# A Minibinder for a Paenibacillus PLAT Domain-Containing Protein

The target was a PLAT domain-containing protein from Paenibacillus.

Target sequence: MRKKLSIFSSSLLLGSSLLLPASVFADTVDTTSTNVLPSNVDNNQSNVQAAAFVSHWIDIVTADVADAGTDSIIWIKVIGENGTSGEILLANTSSNPFERGQTDQFNFRCEDVGKVKAIALRTDGSGWKAGWKVSSITFDGKAYNVPSGFFGETGPESTVLYPK

Starting minibinder: QDDDDGFLSDSEGGREQIRQYFLAITPIVRELERLARELEENPDDEEALRKFIRAAGRLARIMAALLRRLRRRARRRRR

Here is the predicted structure of the unmutated complex.
């Protein structure tokens, strides 16, 4: 089994596949690493953004049981008295968040929705290991309910979660 | 899909959300570079290969989502 895969990866179609991701990868790195974040140089838009946007923290612990981790992409919306935020991709400095037994901390900014009433999590249900069993969620220092069972195991899924 | 995201404007709301995509991309790119170097030296390292393919897949899915996001912004700015 390994020898067949090694032969393919060393000389044939995998070489073509590697070239395609590397090309997209190189363009993305140049765009990401150098210039987008300094776009805060536009002070007029930055001032409006600072007045209209608030920072939130969410801590998520993936359960320490077999198959609890996920390769899927996770998004959040913040639901408040004044409306619901845009959808935010949950990202931090980890290249592989949501591993079994792992605590992941995320900081993001979104529209000021007033007093927060709930959060909505969405998984795209993608990747080789999609289902995700969450042990705990803390949003802005308050404990929240978690998705039941293995969230997204059968595909894309969304759920609304309330403070405990 | 629908505009139920609660955006205030394309210039501000979209900019913040796009920043999150690049925050996600950067550590994956670094991991892929590291794994590619390990695989160049040890091509039979099955665990490194699995990690590389998983990370590349996650990056590809994030990039696809970003492209869809940018297309929605472009359509909203047109009349």

Every structure and every verdict on binding below came from prediction, not measurement.

## The two helices and the loops facing them

The first candidate carried valine in place of Arg54, a residue of the binder's second helix that formed a salt bridge with target Asp71 and lay against target Trp128. It ranked lower than the starting design, which remained the current lead. Valine still touched the aspartate but could not pair with its charge, and it missed the tryptophan. Binder Glu31 also left target Ser95. The site appeared to suit a long, positive side chain.

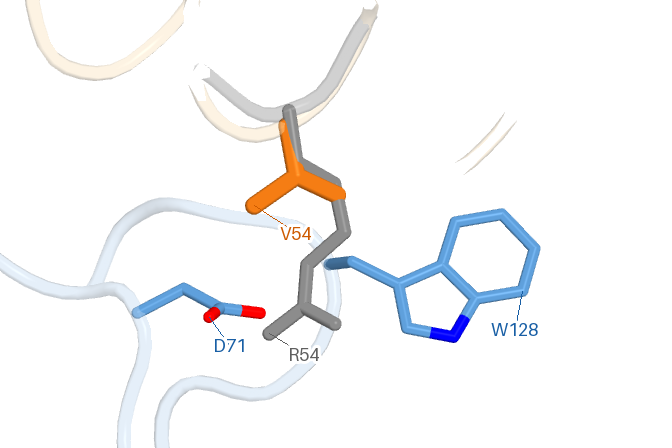
Valine in place of Arg54 near target Asp71 and Trp128, with the old side chain gray, the new one orange and target residues blue. These views use one predicted model apiece and draw its polar contacts as dashes; the discussion ignores those that don't recur across predictions.

Leucine was then put in place of Val29, a first-helix residue with no lasting target contact. The ranking hardly moved. Leucine made no regular contact either, so its extra carbon presumably added nothing to the interface.

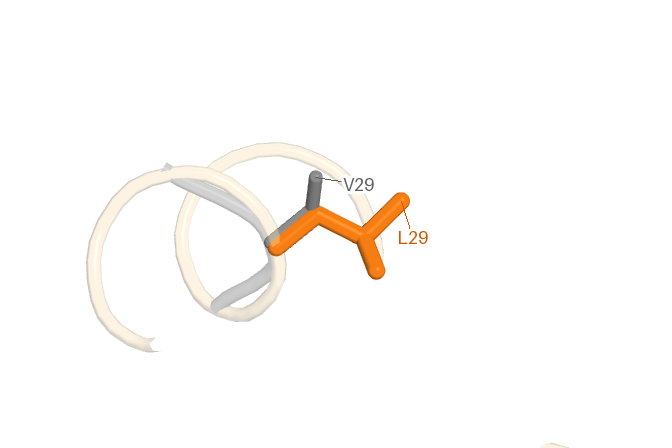
Leucine in place of Val29, with no target residue near enough to show.

The next candidate combined isoleucine in place of Arg54 with tyrosine in place of Ile62, which rested on target Ile73 and Leu89. The calculation strongly disfavored it. Isoleucine only grazed target Asp71, while tyrosine kept both hydrophobic partners. The binder shifted, and its Glu16 lost contact with target Phe53 and a salt bridge to target Arg109. Removing the arginine probably hurt again, and the bulky ring may have added strain, but the two effects could not be separated.

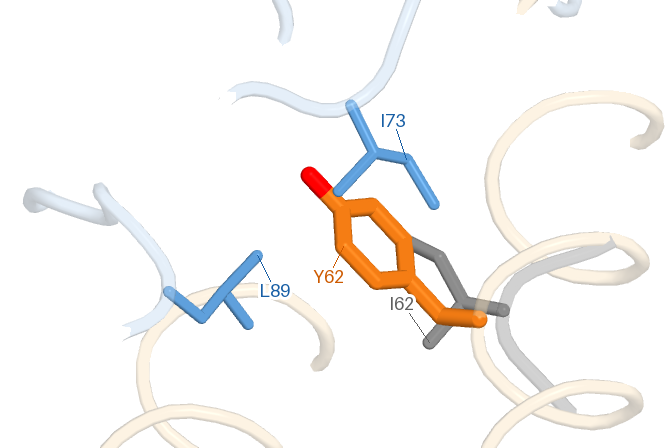
Tyrosine in place of Ile62, beside target Ile73 and Leu89.

Alanine was tried in place of Pro27, which sat in the first helix against the target loop of Thr93, Ser94 and Ser95. This candidate ranked higher and became the current lead. Alanine touched only target Thr93, and binder Ile62 left target Leu89, but binder Gln20 gained hydrogen bonds to the backbone of target Leu89 and Ala91. Proline lacks the amide hydrogen that a regular helix needs, so its removal may have let the helix settle and present the glutamine better.

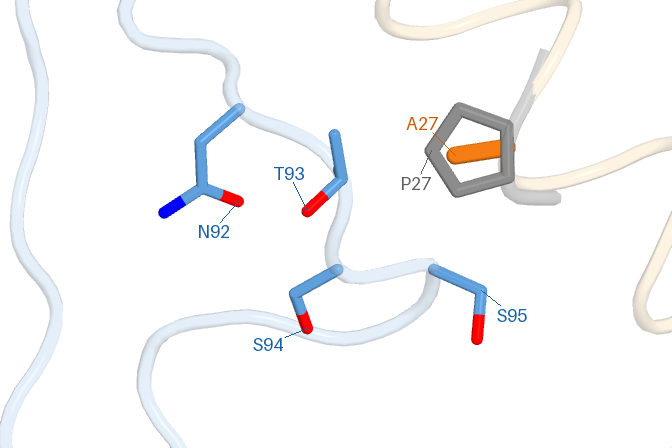
Alanine in place of Pro27, facing target Asn92, Thr93, Ser94 and Ser95.

## The C-terminal end and the polar patch

With Ala27 carried forward, lysine went in place of Arg77, a residue in the binder's tail without a steady partner. The calculation had no real preference. Lysine kept the positive charge and likewise stayed unengaged.

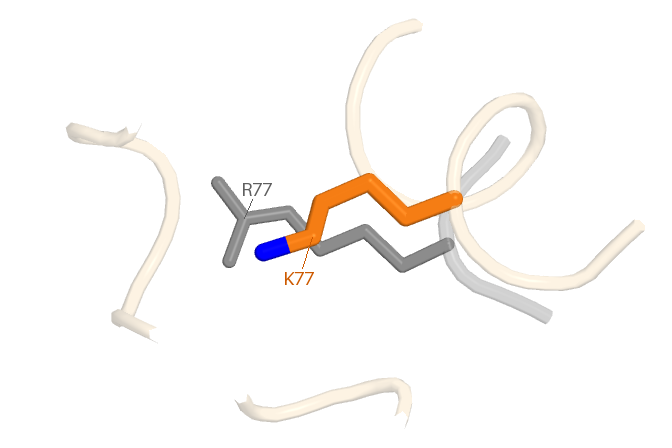
Lysine in place of Arg77, with no target residue within drawing range.

Two side chains were shortened together: aspartate in place of Glu31, which touched target Ser95, and valine in place of Ile62, which touched target Ile73. The pair ranked about level with the current lead. Both contacts survived, and aspartate added a hydrogen bond to the serine. Binder Arg58 traded its hydrogen bond with target Asn96 for one to the backbone of target Asp71, and reached target Pro97. These rearrangements may have offset one another.

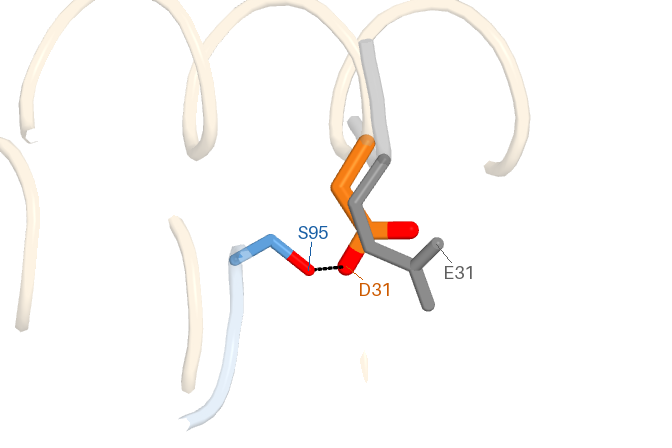
Aspartate in place of Glu31, next to target Ser95.

Another candidate had glutamine in place of Glu40, which brushed target Phe8, and histidine in place of Arg58. That arginine formed a salt bridge with target Asp71 and hydrogen bonds with target Asn96 and the backbone of target Ser95. The ranking was essentially unchanged. Glutamine found no steady partner, and histidine only skimmed the aspartate and serine. Binder Ile62 regained target Leu89, while binder Arg54 left target Trp128. The polar network of Arg58 was perhaps worth less than it appeared, since exposed polar groups can bond to water instead.

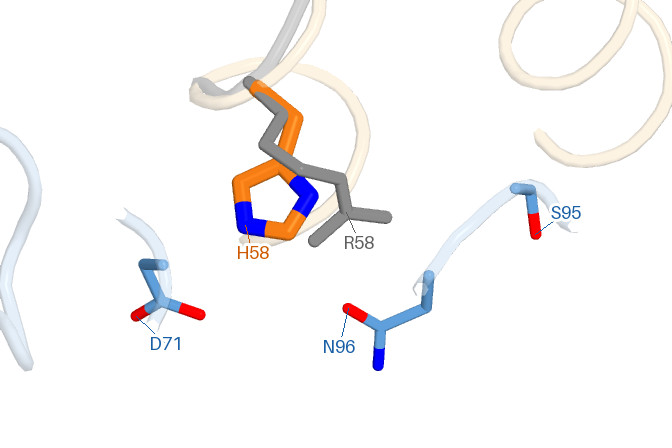
Histidine in place of Arg58, near target Asp71, Ser95 and Asn96.

Late in the second helix, threonine was placed at Ala74, which had no persistent target contact. It was neither favored nor disfavored. The added hydroxyl group found no regular partner on the target.

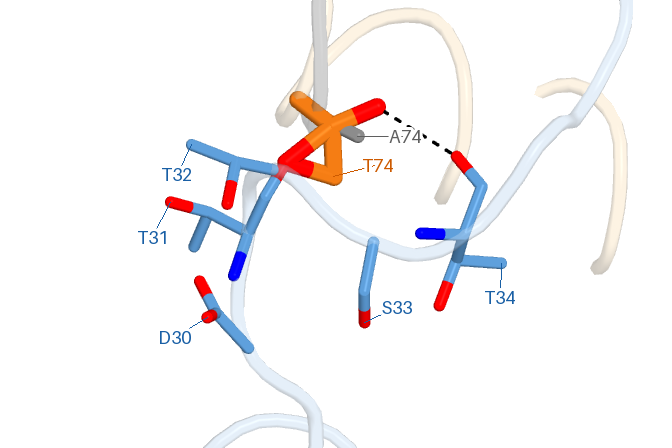
Threonine in place of Ala74, with the target stretch from Asp30 to Thr34.

## The first helix and the binder's loops

One candidate brought leucine in place of Glu16 and proline in place of Leu23. The glutamate lay against target Phe53 and formed a salt bridge with target Arg109, while Leu23 covered target Ala91 and Asn92. This design ranked far below the current lead. Leu16 kept only the phenylalanine, and Pro23 scarcely reached the asparagine. Binder Glu12 left target Phe53, and binder Gln20 and Tyr21 lost their hydrogen bonds to target Ala91 and Trp75, respectively, although Tyr21 and binder Ala65 now leaned on that tryptophan. Distortion of the helix by proline was the likelier cause, consistent with the result at position 27, but neither substitution was tested alone.

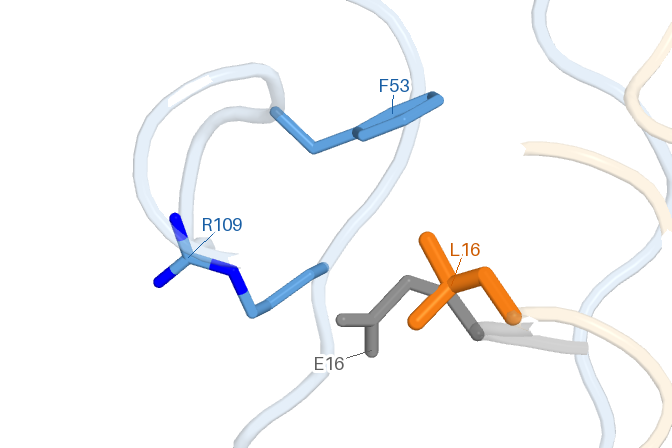
Leucine in place of Glu16, beside target Phe53 and Arg109.

Asparagine was next introduced in place of Arg77, the unengaged residue in the binder's tail. The result was a near tie. Asparagine made only glancing contact with target Asp27, and the charge at this position seemed unimportant.

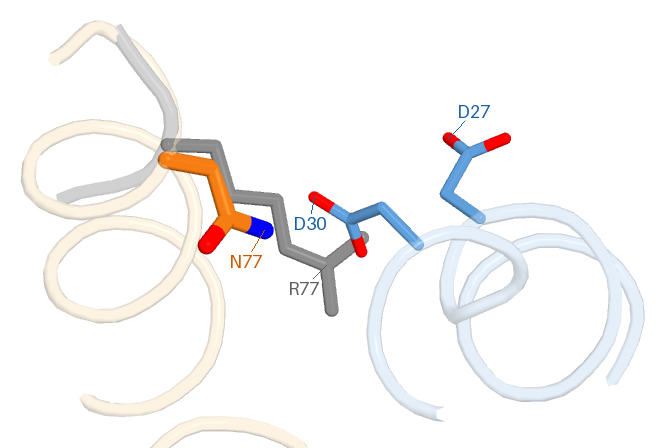
Asparagine in place of Arg77, near target Asp27 and Asp30.

In the binder's N-terminal loop, leucine took the place of Phe7, which had no stable hold on the target. The calculation rated the two designs much alike. Leucine also remained free, suggesting that the aromatic ring had contributed little.

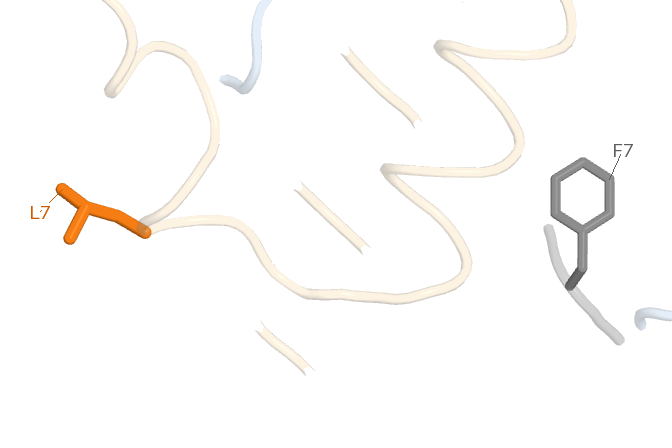
Leucine in place of Phe7, with no target residue close enough to draw.

Asparagine in place of Arg77 returned, now with serine in place of Pro43, a residue between the binder's helices that rested on target Phe8. No appreciable change in rank followed. Neither new residue held a target contact, so the proline's contact was apparently dispensable.

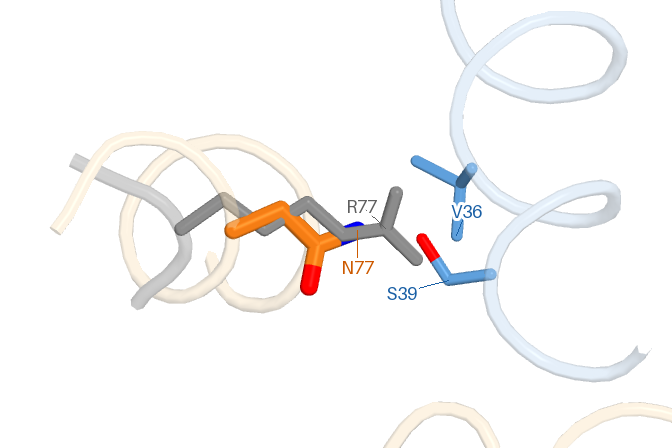
Asparagine in place of Arg77, shown with target Val36 and Ser39.

Threonine was then tried in place of Ala27, which touched target Thr93. It ranked alongside the current lead, and alanine stayed. Threonine spread across target Thr93, Ser94 and Ser95 and formed a hydrogen bond with the backbone of target Asn92. Binder Arg58 exchanged its hydrogen bond to target Asn96 for one to the backbone of target Ser72. Since alanine and threonine fared alike despite different contacts, the earlier gain probably came from removing proline.

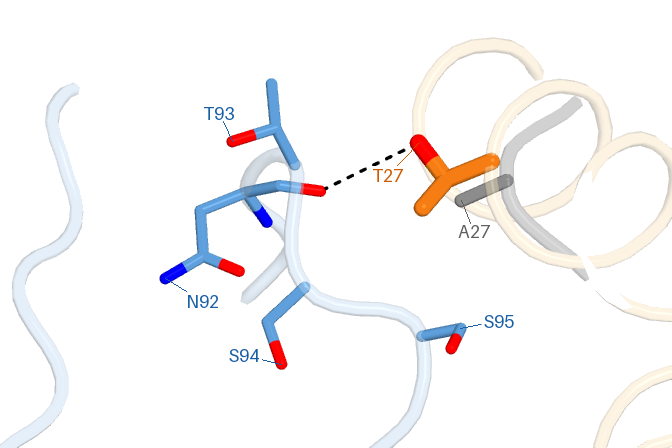
Threonine in place of Ala27, against target Asn92, Thr93, Ser94 and Ser95.

## Around target Ser126 and Phe53

Glutamine in place of Leu32, which had no regular target contact, was paired with lysine in place of Arg61. This second-helix arginine formed hydrogen bonds with target Ser126 and the backbone of target Asp71. The combination was disfavored by the calculation. The contacts did not explain why: lysine bonded to both partners, added a salt bridge to target Asp124 and touched target Ile73. Glutamine stayed off the target, although replacing a leucine with a polar residue might have loosened the binder's own fold.

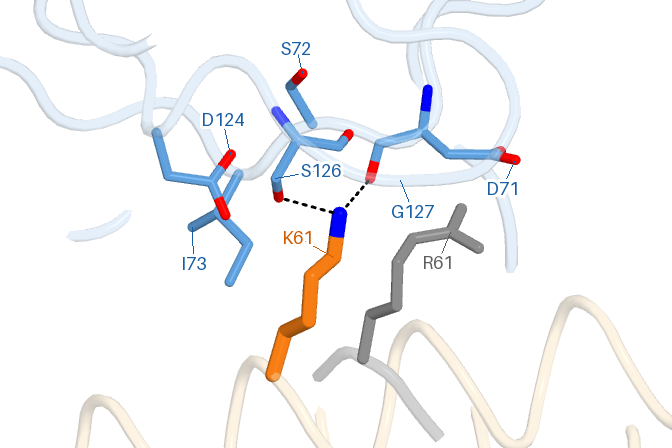
Lysine in place of Arg61, among target Asp71, Ser72, Ile73, Asp124, Ser126 and Gly127.

Two charges were then removed, with phenylalanine in place of Glu16, the partner of target Phe53 and Arg109, and leucine in place of the hydrogen-bonding Arg61. The candidate finished roughly even with the current lead. Phe16 lay against both of the glutamate's partners, and Leu61 against target Ile73 and Ser126. The old polar bonds disappeared, as did a salt bridge from binder Glu12 to target Arg109. Nonpolar contact may have compensated at both sites, or a gain at one may have hidden a loss at the other.

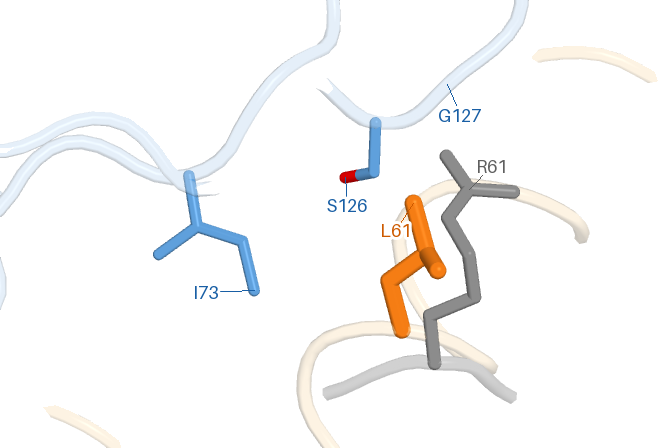
Leucine in place of Arg61, near target Ile73, Ser126 and Gly127.

## The N-terminal loop and the helix faces

A further candidate had phenylalanine in place of Gly6 in the N-terminal loop and asparagine in place of Ala60 in the second helix. Neither original residue engaged the target consistently. The ranking stayed much as it was. The ring merely grazed target Glu111 and the asparagine found no partner, so little seemed to have been added to the interface.

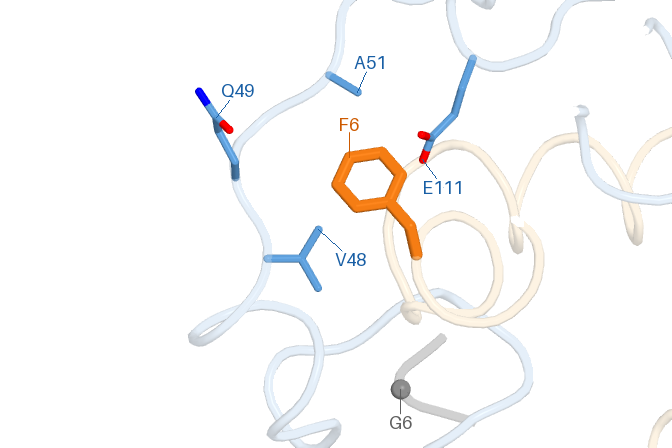
Phenylalanine in place of Gly6, with target Val48, Gln49, Ala51 and Glu111.

Isoleucine was put in place of both Glu16, which met target Phe53 and Arg109, and Leu23, which met target Ala91 and Asn92. The calculation favored this candidate, making it the current lead. Each isoleucine kept its predecessor's neighbors, although the salt bridge at position 16 was gone. Binder Gln20 also lost its hydrogen bond to target Ala91, and binder Arg54 its contact with target Trp128. A hydrophobic residue at 16 may have suited the phenylalanine ring and the aliphatic stem of the target arginine, while isoleucine at 23, unlike proline, could preserve the helix's hydrogen bonds. Neither substitution could be credited alone.

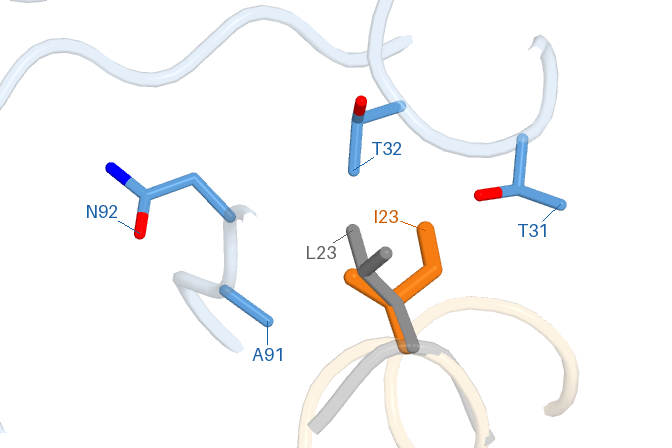
Isoleucine in place of Leu23, with target Thr31, Thr32, Ala91 and Asn92.

With both isoleucines retained, histidine went in place of Phe7, still without a steady partner. The calculation was largely indifferent. Like leucine before it, histidine formed no lasting contact from this loop.

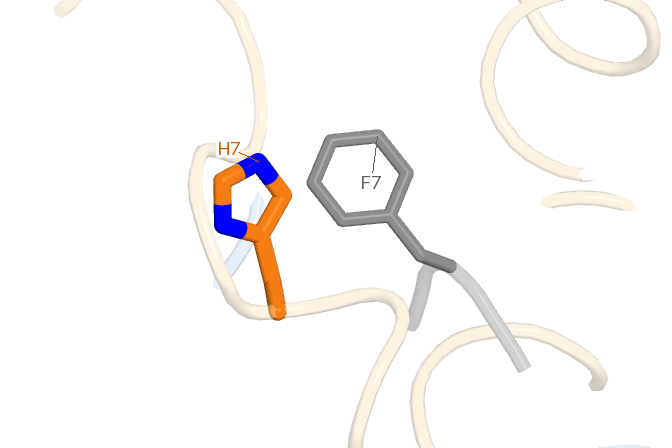
Histidine in place of Phe7, with no target residue near enough to appear.

## The interface as a whole

The best design overall carried isoleucine in place of Glu16 and Leu23 and alanine in place of Pro27. It ranked higher than the starting design, and its interface was predicted with confidence.

Final sequence: QDDDDGFLSDSEGGRIQIRQYFIAITAIVRELERLARELEENPDDEEALRKFIRAAGRLARIMAALLRRLRRRARRRRR

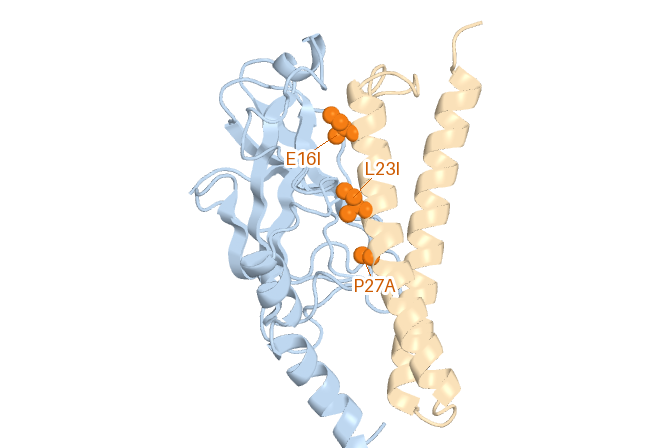
The final complex, with the target pale blue, the binder pale orange and the side chains that differ from the start as orange spheres.

The predictions favored a first helix free of proline along its contact face. Isoleucines at binder positions 16 and 23 were favored as a pair, the first against target Phe53 and Arg109 and the second against target Ala91 and Asn92. Alanine or threonine served at position 27, beside target Thr93. Binder Gln20 bonded to the backbone of target Leu89, binder Tyr21 bonded to target Trp75, and binder Asp2 and Glu12 paired with target Lys77 and Arg109, respectively, although these binder positions were never varied.

On the second helix, the predictions favored arginine at 54, which in the final model formed salt bridges with target Asp71 and Glu99. Isoleucine or valine at 62 fitted against target Ile73. Binder Arg58 and Arg61 made extensive polar contacts, yet each was replaced without net cost in one paired substitution. Changes in the binder's loops and tails made little difference.

The predictions argued against proline at 23 or 27 and short hydrophobic residues at 54. Tyrosine at 62, and glutamine at 32 with lysine at 61, also warranted caution, although the evidence against them came only from paired substitutions.